# Nanobody mutations against ribosomal protein uL24

The target is large ribosomal subunit protein uL24, from the PVC group.

Target sequence: MAQAIKRKQEVVVISGAHKGKRGKVLSVKKNERVLIEGVNLITKYERKTQENPEGGSVERESSIHYSNVMSAEKFDAKQKK

Starting nanobody, numbered sequentially along the chain: QVQLVESGGGLVQAGGSLRLSCTASGYTSGLFLMAWYRQAPGKERELVAAIFSDGDDDYADSVKGRFTISRDNTKNTVSLQMDSLKPEDTAVYYCNARFDDDDTDYSYLFWGQGTQVTVSS

Folding the sequences together gives this model.
């Protein structure tokens, strides 16, 4: 599958728990996933690790699979039909 | 653990300029983006400008042409030059850092304490 989603591109989430949200792509991750600014933000309690030796709450932004997003340009064009 | 320290906020007349600075200290492996957000009273926090580790940047439409984000790669310091300030730019400005881990589906986010910017008419 050719990559249709690029960093800084505005996208719309088209399925799943975040359906309808819009944002810019911050990162194209492995396994056909993208990080979208402000989408899928959660705070989790984490156990002590090397990256977080104090433990406690940490904010995360989870990626979304390509199949669940569409470019905002394409989405808006489809809405006109 | 990463700590973010902002500076440079204050009171300025409309049309004036301010320069914000943010330094990330501590463990910085995996840092891929530094950004400025702002939150005005009664509004949601919004992204203002971001700069990626490769130097690419992006801006909110409301600040394009007036704000410039820049980064010192050797110091993990990001600056936001704010020119032609308007009363609607009044907000608390937060520094944000995002860290990526190739083995996970997510990034970690860290926030500074915030610095107040007030633009009087």

All structures and outcomes here come from computation, so the rankings reflect predicted interfaces rather than measured affinities.

## Trial 1: R98N and L109H

Both mutations fall in the binder's CDR3. R98 lies against target L26 and forms a salt bridge with E61. L109 rests on target L41, E59, R60 and E61, with a backbone hydrogen bond to E59.

The variant ranks far lower than the starting design, which remains the baseline. It cannot be placed reliably on the target. Losing either the charge or the nonpolar leucine could be responsible.

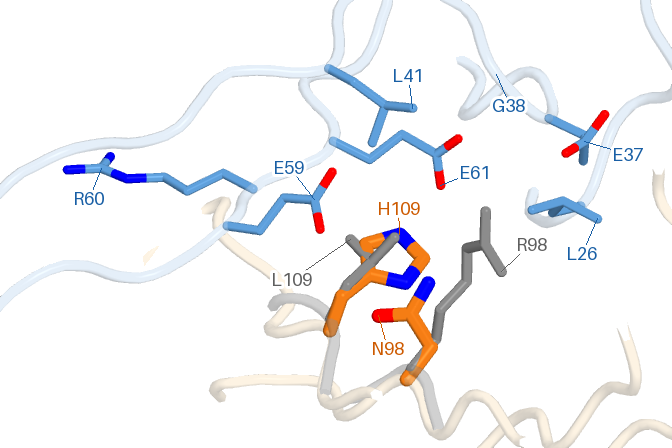
R98N and L109H are overlaid on the earlier pose near target L26, L41 and E61, with old side chains gray, new ones orange and target residues blue. Each close-up shows one of several predicted models, with close polar atoms joined by dashes; the description keeps to bonds found in a majority of the models.

## Trial 2: R98F

Phenylalanine alone replaces the binder arginine that touches target L26 and pairs with E61.

The calculation strongly disfavors it and finds no dependable binding geometry. An aromatic ring might suit L26, but it offers no charge to E61.

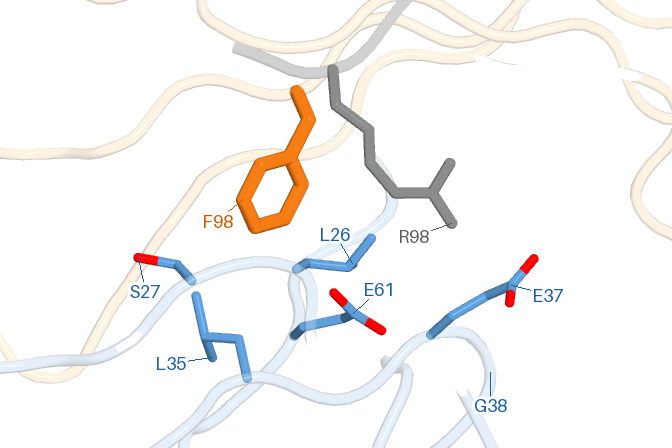
R98F is shown with target L26, E37 and E61.

## Trial 3: R98K

Lysine keeps a positive charge at the same binder position, beside target L26 and E61.

This variant also ranks far lower, with an uncertain placement. Charge alone is evidently insufficient. Arginine's longer reach and flat guanidinium group, which donates hydrogen bonds in several directions, probably matter too.

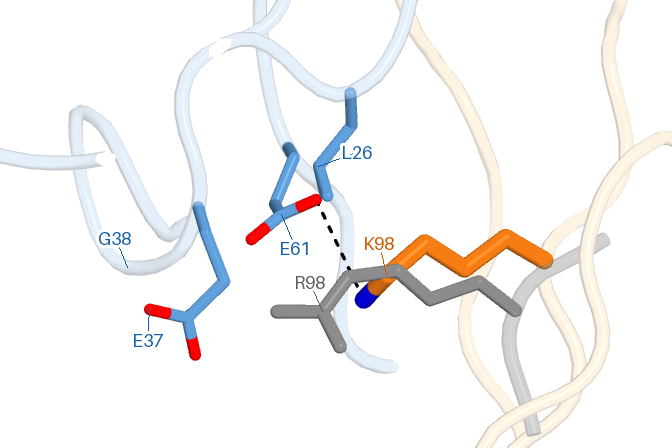
R98K appears beside target L26, E37 and E61.

## Trial 4: D56N and D102T

Binder D56, in CDR2, forms salt bridges with target R7 and K8. D102, in CDR3, only grazes target K30.

The pair ranks lower, and the complex is not confidently modelled. Neutralizing an aspartate between basic residues is a plausible cause, although D102T may contribute.

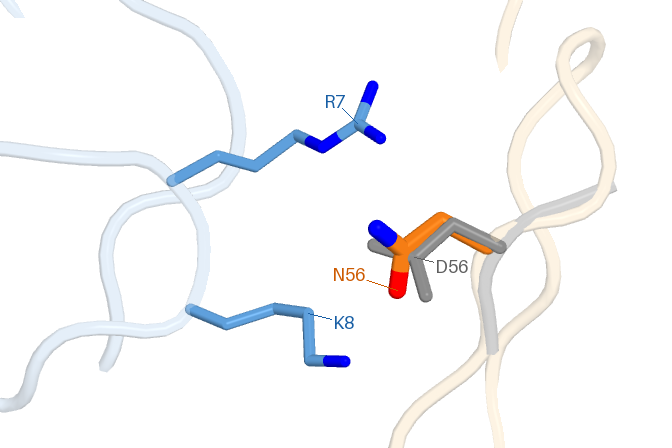
D56N is overlaid on the earlier pose beside target R7 and K8.

## Trial 5: S107A and Y108R

In the binder's CDR3, S107 makes a backbone-to-backbone hydrogen bond with target E61, while Y108 lies against target V58 and R60.

The calculation favors this pair, and it becomes the baseline. A107 keeps the backbone bond and adds contact with target L35, which suits a small nonpolar side chain. R108 only brushes target V58 and E59. Binder D105 no longer rests against target R33, and binder Y106 loses its hydrogen bond to target R60. These contacts do not clearly explain the gain or assign it to either mutation.

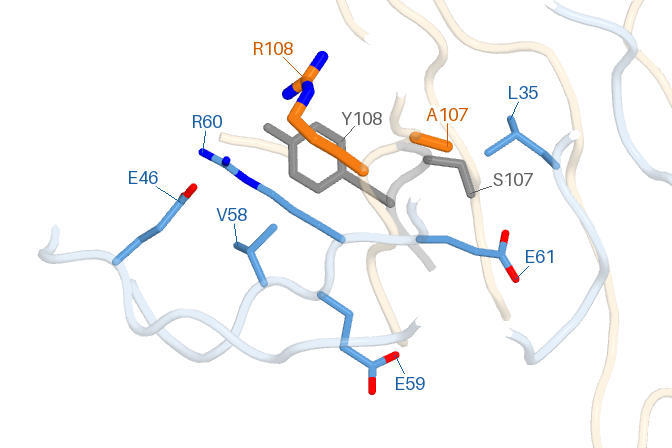
S107A and Y108R are shown with target L35, V58, E59 and E61.

## Trial 6: F52L, D102I and F110M

Binder F52, in CDR2, sits against target R7, K8 and L26. In CDR3, D102 lightly touches target K30, and F110 contacts target V58.

The combination ranks far below the baseline and has no reliable pose. Leucine may cover the long R7 and K8 side chains less well than a broad ring does, but the other mutations could share the blame.

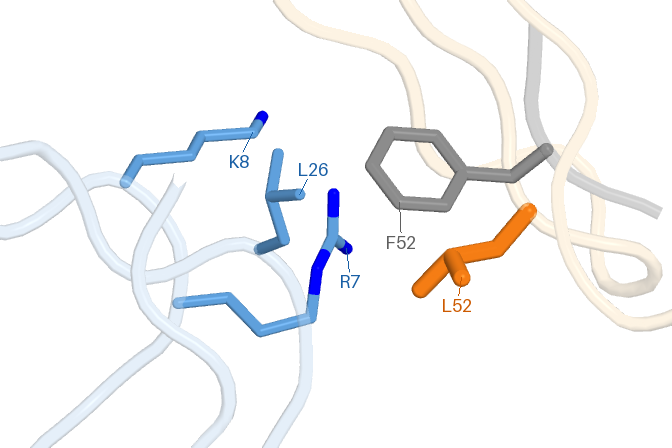
F52L is drawn among target R7, K8 and L26.

## Trial 7: T104D

Binder T104, in CDR3, hydrogen-bonds to target K29 through its backbone.

The ranking is essentially unchanged, so T104 stays. D104 makes the same bond, as expected of a main-chain contact. Elsewhere, binder R108 settles against target V58 and forms a salt bridge with E46, while approaching the like charge of R60.

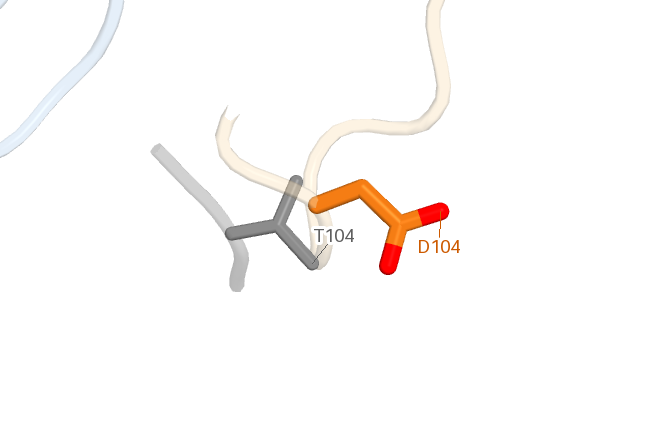
T104D is shown with no target residue close enough to be drawn.

## Trial 8: L33Q, L109V and F110D

Binder L33, in CDR1, touches target L26. L109 lies along target E59, R60 and E61, and F110 meets target V58.

These mutations are strongly disfavored, and the binder's position becomes uncertain. Each shrinks a nonpolar side chain or makes it polar, so lost hydrophobic contact is a reasonable inference for the set.

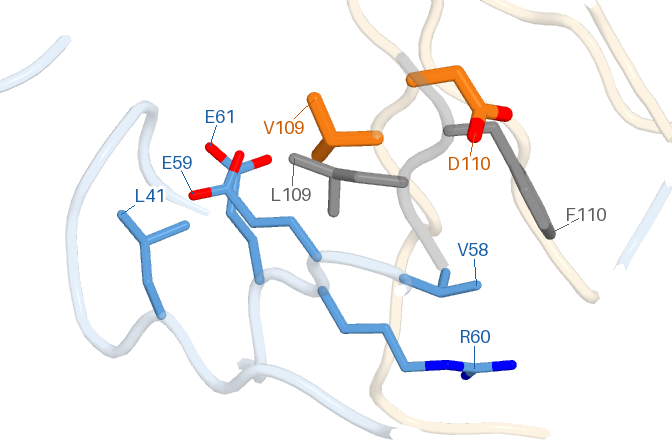
L109V and F110D appear with target L41, V58 and E59 to E61.

## Trial 9: F52D and R108Y

Binder F52 covers target R7, K8 and L26, while R108 makes only glancing contact with target V58 and E59.

The variant ranks far lower, without a trustworthy pose. Tyrosine at 108 was compatible with a defined complex in the starting design, so suspicion falls mainly on F52D. Aspartate complements the nearby positive charges but cannot replace the ring's nonpolar surface.

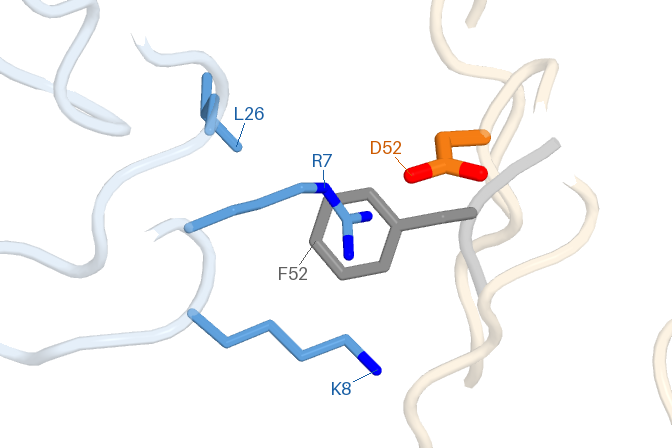
F52D is shown beside target R7, K8 and L26.

## Trial 10: D100S

Binder D100, in CDR3, forms a salt bridge with target K29.

Serine ranks higher and joins the baseline. S100 hydrogen-bonds to K29, and binder R108 gains contacts with target E46 and V58 while nearing R60. That same shift brought no gain in trial 7, so it is a doubtful explanation. A small neutral side chain may satisfy K29 while costing less to strip of water than a carboxylate.

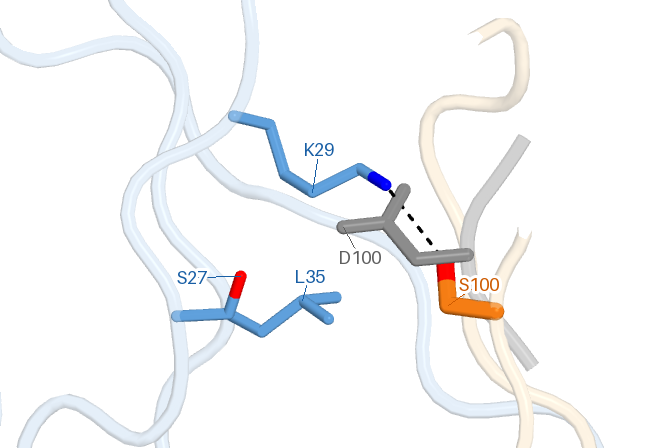
D100S is drawn with target S27, K29 and L35.

## Trial 11: D101G

Binder D101, the next CDR3 residue, reaches target K29 through a backbone hydrogen bond.

The calculation shows no real preference, and the baseline keeps D101. Glycine preserves the bond, suggesting that the aspartate side chain contributes little.

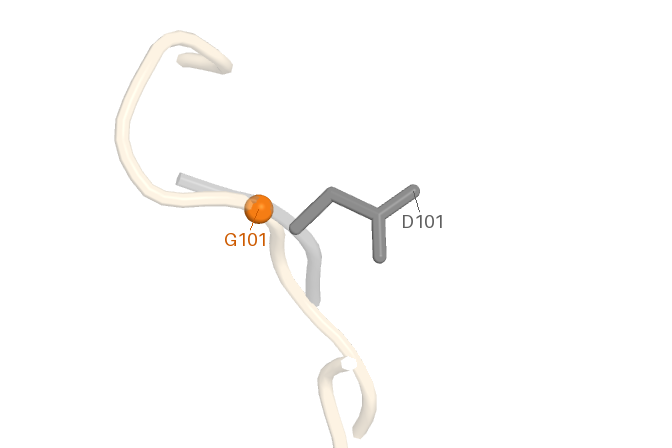
D101G appears with no target residue near enough to be drawn.

## Trial 12: R98Y and D101S

Binder R98 touches target L26 and pairs with E61, while the D101 backbone bonds to target K29.

This pair is disfavored. Y98 still touches L26 but loses the salt bridge, and S101 keeps the backbone bond. Binder F32 gains contact with target S27, and binder D105 loses its salt bridge to target R33. Since position 101 tolerated glycine, R98Y is the likelier cause.

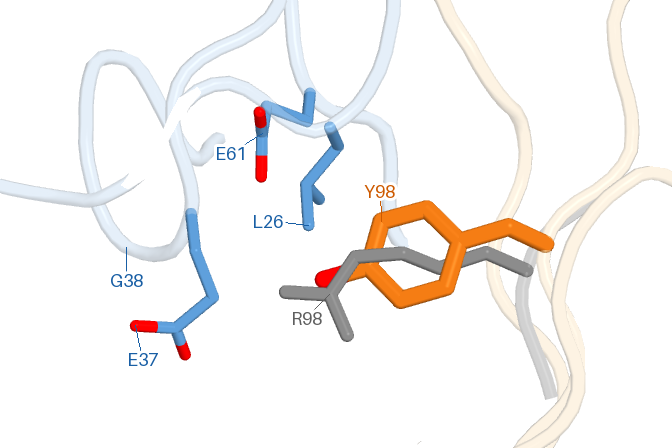
R98Y is shown with target L26, E37 and E61.

## Trial 13: G30S, F99Q and D101K

Neither binder G30, in CDR1, nor F99, in CDR3, has a persistent target contact. D101 bonds to target K29 through its backbone.

The calculation favors the combination, and all three mutations enter the baseline. S30 and Q99 make no steady contacts either, and K101 keeps the backbone bond despite the reversed charge. Binder F32 gains contact with target S27 and binder F110 with target V58, while the salt bridge from binder D105 to target R33 disappears. The benefit may come indirectly from loop shape, and no single mutation can be credited.

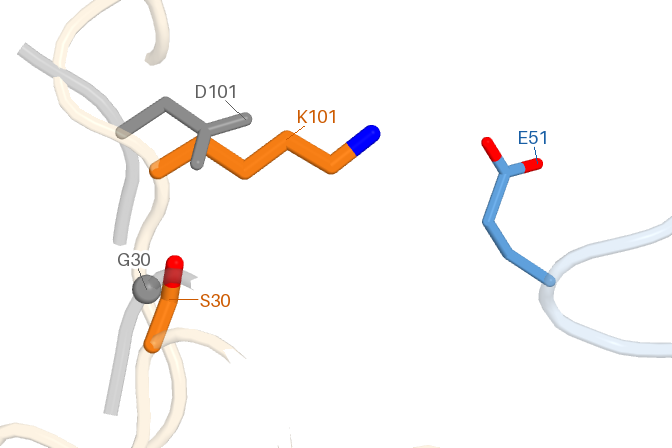
D101K and G30S are shown with target E51.

## Trial 14: Y59K, Y106R and F110W

Binder Y59, in CDR2, grazes target K24. In CDR3, Y106 rests on target R60 and S62, and F110 on target V58.

The variant ranks below the baseline. K59 has no lasting contact, while W110 still meets V58. R106 keeps the tyrosine's neighbors but brings a positive charge close to target R60, so repulsion may contribute.

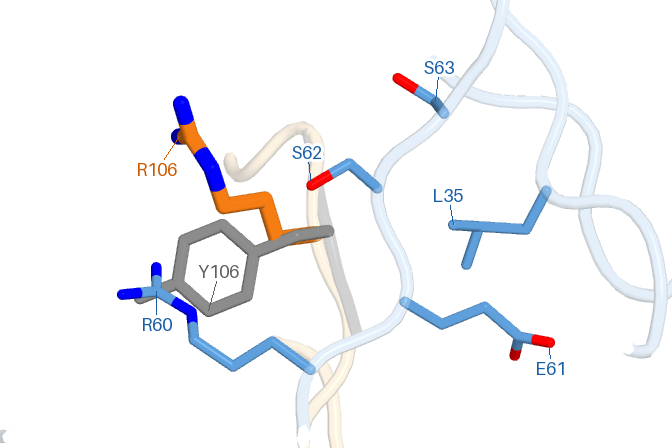
Y106R is drawn near target R60, S62 and S63.

## Trial 15: Y27W, F32L and S100N

In the binder's CDR1, Y27 touches target E51, and F32 spans target L26, S27 and L35. In CDR3, S100 hydrogen-bonds to target K29.

The calculation disfavors this set. N100 keeps the hydrogen bond, but W27 and L32 have no steady contacts, and binder F110 leaves target V58. The lost CDR1 contacts are a likely cause: leucine may be too short to span the patch that phenylalanine covers.

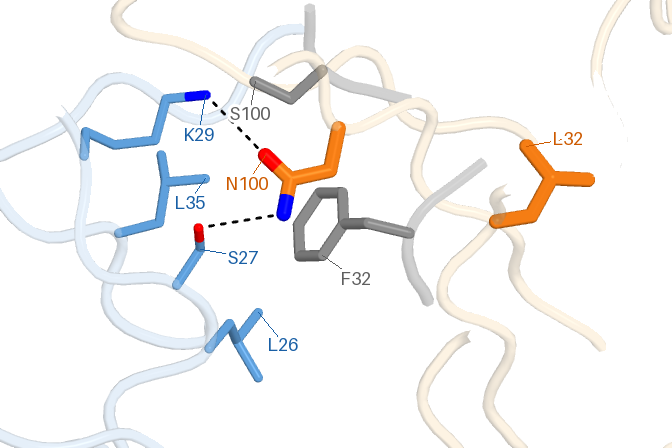
F32L and S100N appear with target L26, S27, K29 and L35.

## Trial 16: F32Y, D56Y and A107Y

Binder F32 contacts target L26, S27 and L35. D56 pairs with target R7 and K8, and A107 bonds to the target E61 backbone.

The three tyrosines rank far lower. Y32 touches S27 and hydrogen-bonds to the L26 backbone, but loses the nonpolar contacts with both leucines. Y56 leans on R7 without either salt bridge. Y107 keeps its backbone bond, touches target L35 and hydrogen-bonds to S27.

Binder F52 also loses target K8, and binder K101 loses target K29, although binder D105 regains its salt bridge to target R33. The new bonds apparently cannot make up for the lost charge pairing and nonpolar contact.

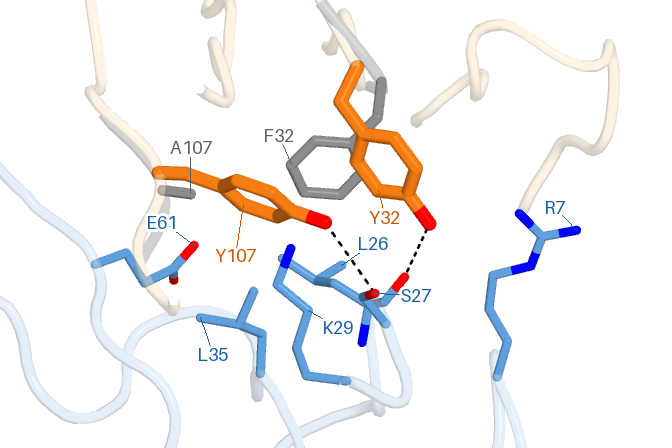
A107Y and F32Y are shown with target L26, S27, L35 and E61.

## Trial 17: K101N, T104E and R108Y

Binder K101 and T104 both make backbone hydrogen bonds to target K29. R108 touches target V58 and forms a salt bridge with E46, close to the like charge of R60.

This combination is strongly disfavored. Both backbone bonds survive, and Y108 hydrogen-bonds to E46 while touching V58 and R60. Binder F110 loses target V58, and binder D105 again pairs with target R33. Giving up the E46 salt bridge may matter, but the contacts do not account well for so large a drop.

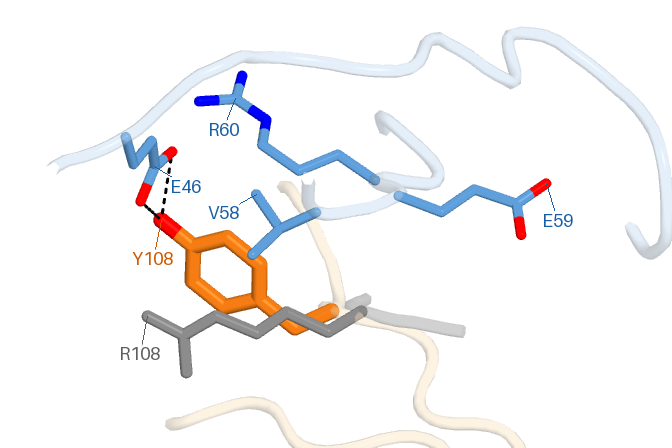
R108Y is drawn with target E46, V58 and R60.

## Trial 18: D58E and L109D

Binder D58, in CDR2, touches target K8 and forms a salt bridge with K24. L109 lies against target L41 and E59 to E61.

The pair ranks far lower, and no reliable complex emerges. D58E preserves charge, whereas L109D puts a carboxylate near a leucine and two glutamates. That mismatch is the more plausible cause, though it is not tested alone.

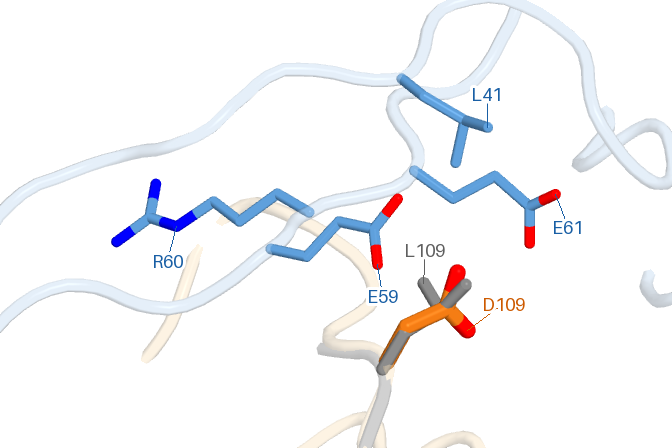
L109D is overlaid on the earlier pose near target L41, E59, R60 and E61.

## Trial 19: L33N, Y59F and R98Q

Binder L33 and R98 both touch target L26, and R98 forms salt bridges with target E37 and E61. Binder Y59 brushes target K24.

The calculation strongly disfavors the variant. Q98 retains only a hydrogen bond to E61, N33 scarcely reaches L26, and F59 makes a backbone hydrogen bond to K24. Binder F32 loses target L26 and L35, and binder L109 loses target L41. Charge pairing and the nonpolar cluster around L26 seem to weaken together.

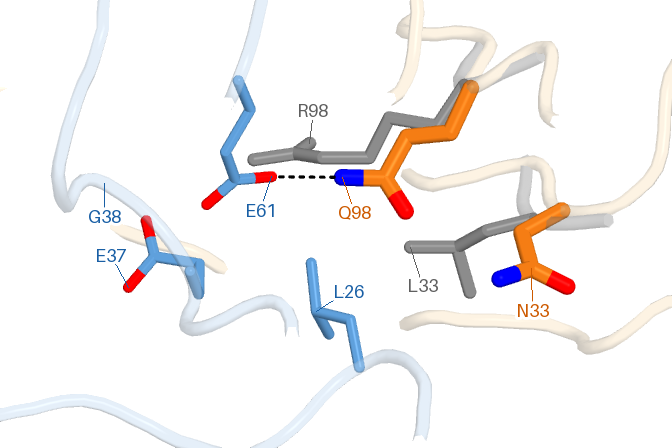
R98Q and L33N appear with target L26, E37 and E61.

## What the target wants from a binder

The best design is the baseline from trial 13, carrying G30S, F99Q, D100S, D101K, S107A and Y108R. It ranks far higher than the starting design, and its interface is predicted with confidence.

Final sequence: QVQLVESGGGLVQAGGSLRLSCTASGYTSSLFLMAWYRQAPGKERELVAAIFSDGDDDYADSVKGRFTISRDNTKNTVSLQMDSLKPEDTAVYYCNARQSKDDTDYARLFWGQGTQVTVSS

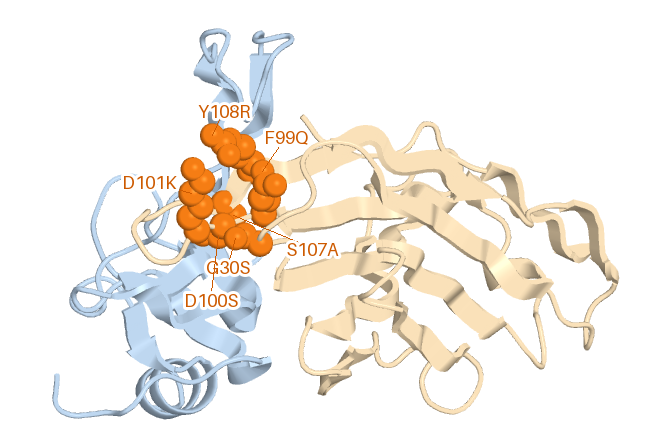
The final complex shows the target in pale blue and the binder in pale orange, with side chains that differ from the start as orange spheres.

The predictions most clearly favor arginine at binder position 98, lying against target L26 and pairing with E37 and E61. Every variant that replaces it ranks lower, even with lysine. They also favor nonpolar F32, L33 and F52 around target L26, and L109 against target L41, although that evidence comes from combined mutations.

In CDR2, the modelled interface uses binder D54, D56 and D58 to meet target R7, K8 and K24. In CDR3, binder D105, A107 and L109 bond to the backbone of target S63, E61 and E59. Small A107 and positive R108, which reaches target E46, are favored as a pair. Near target K29, serine is preferred to aspartate at binder position 100, while positions 101 and 104 bond through their backbones and tolerate some variation.

The predictions argue against shrinking or polarizing the nonpolar contacts, removing the charge of binder D56, or placing an acid at 109 or an arginine at 106. They also caution against judging a design by its salt bridges alone, since higher-ranked variants give up those to target K29 and R33.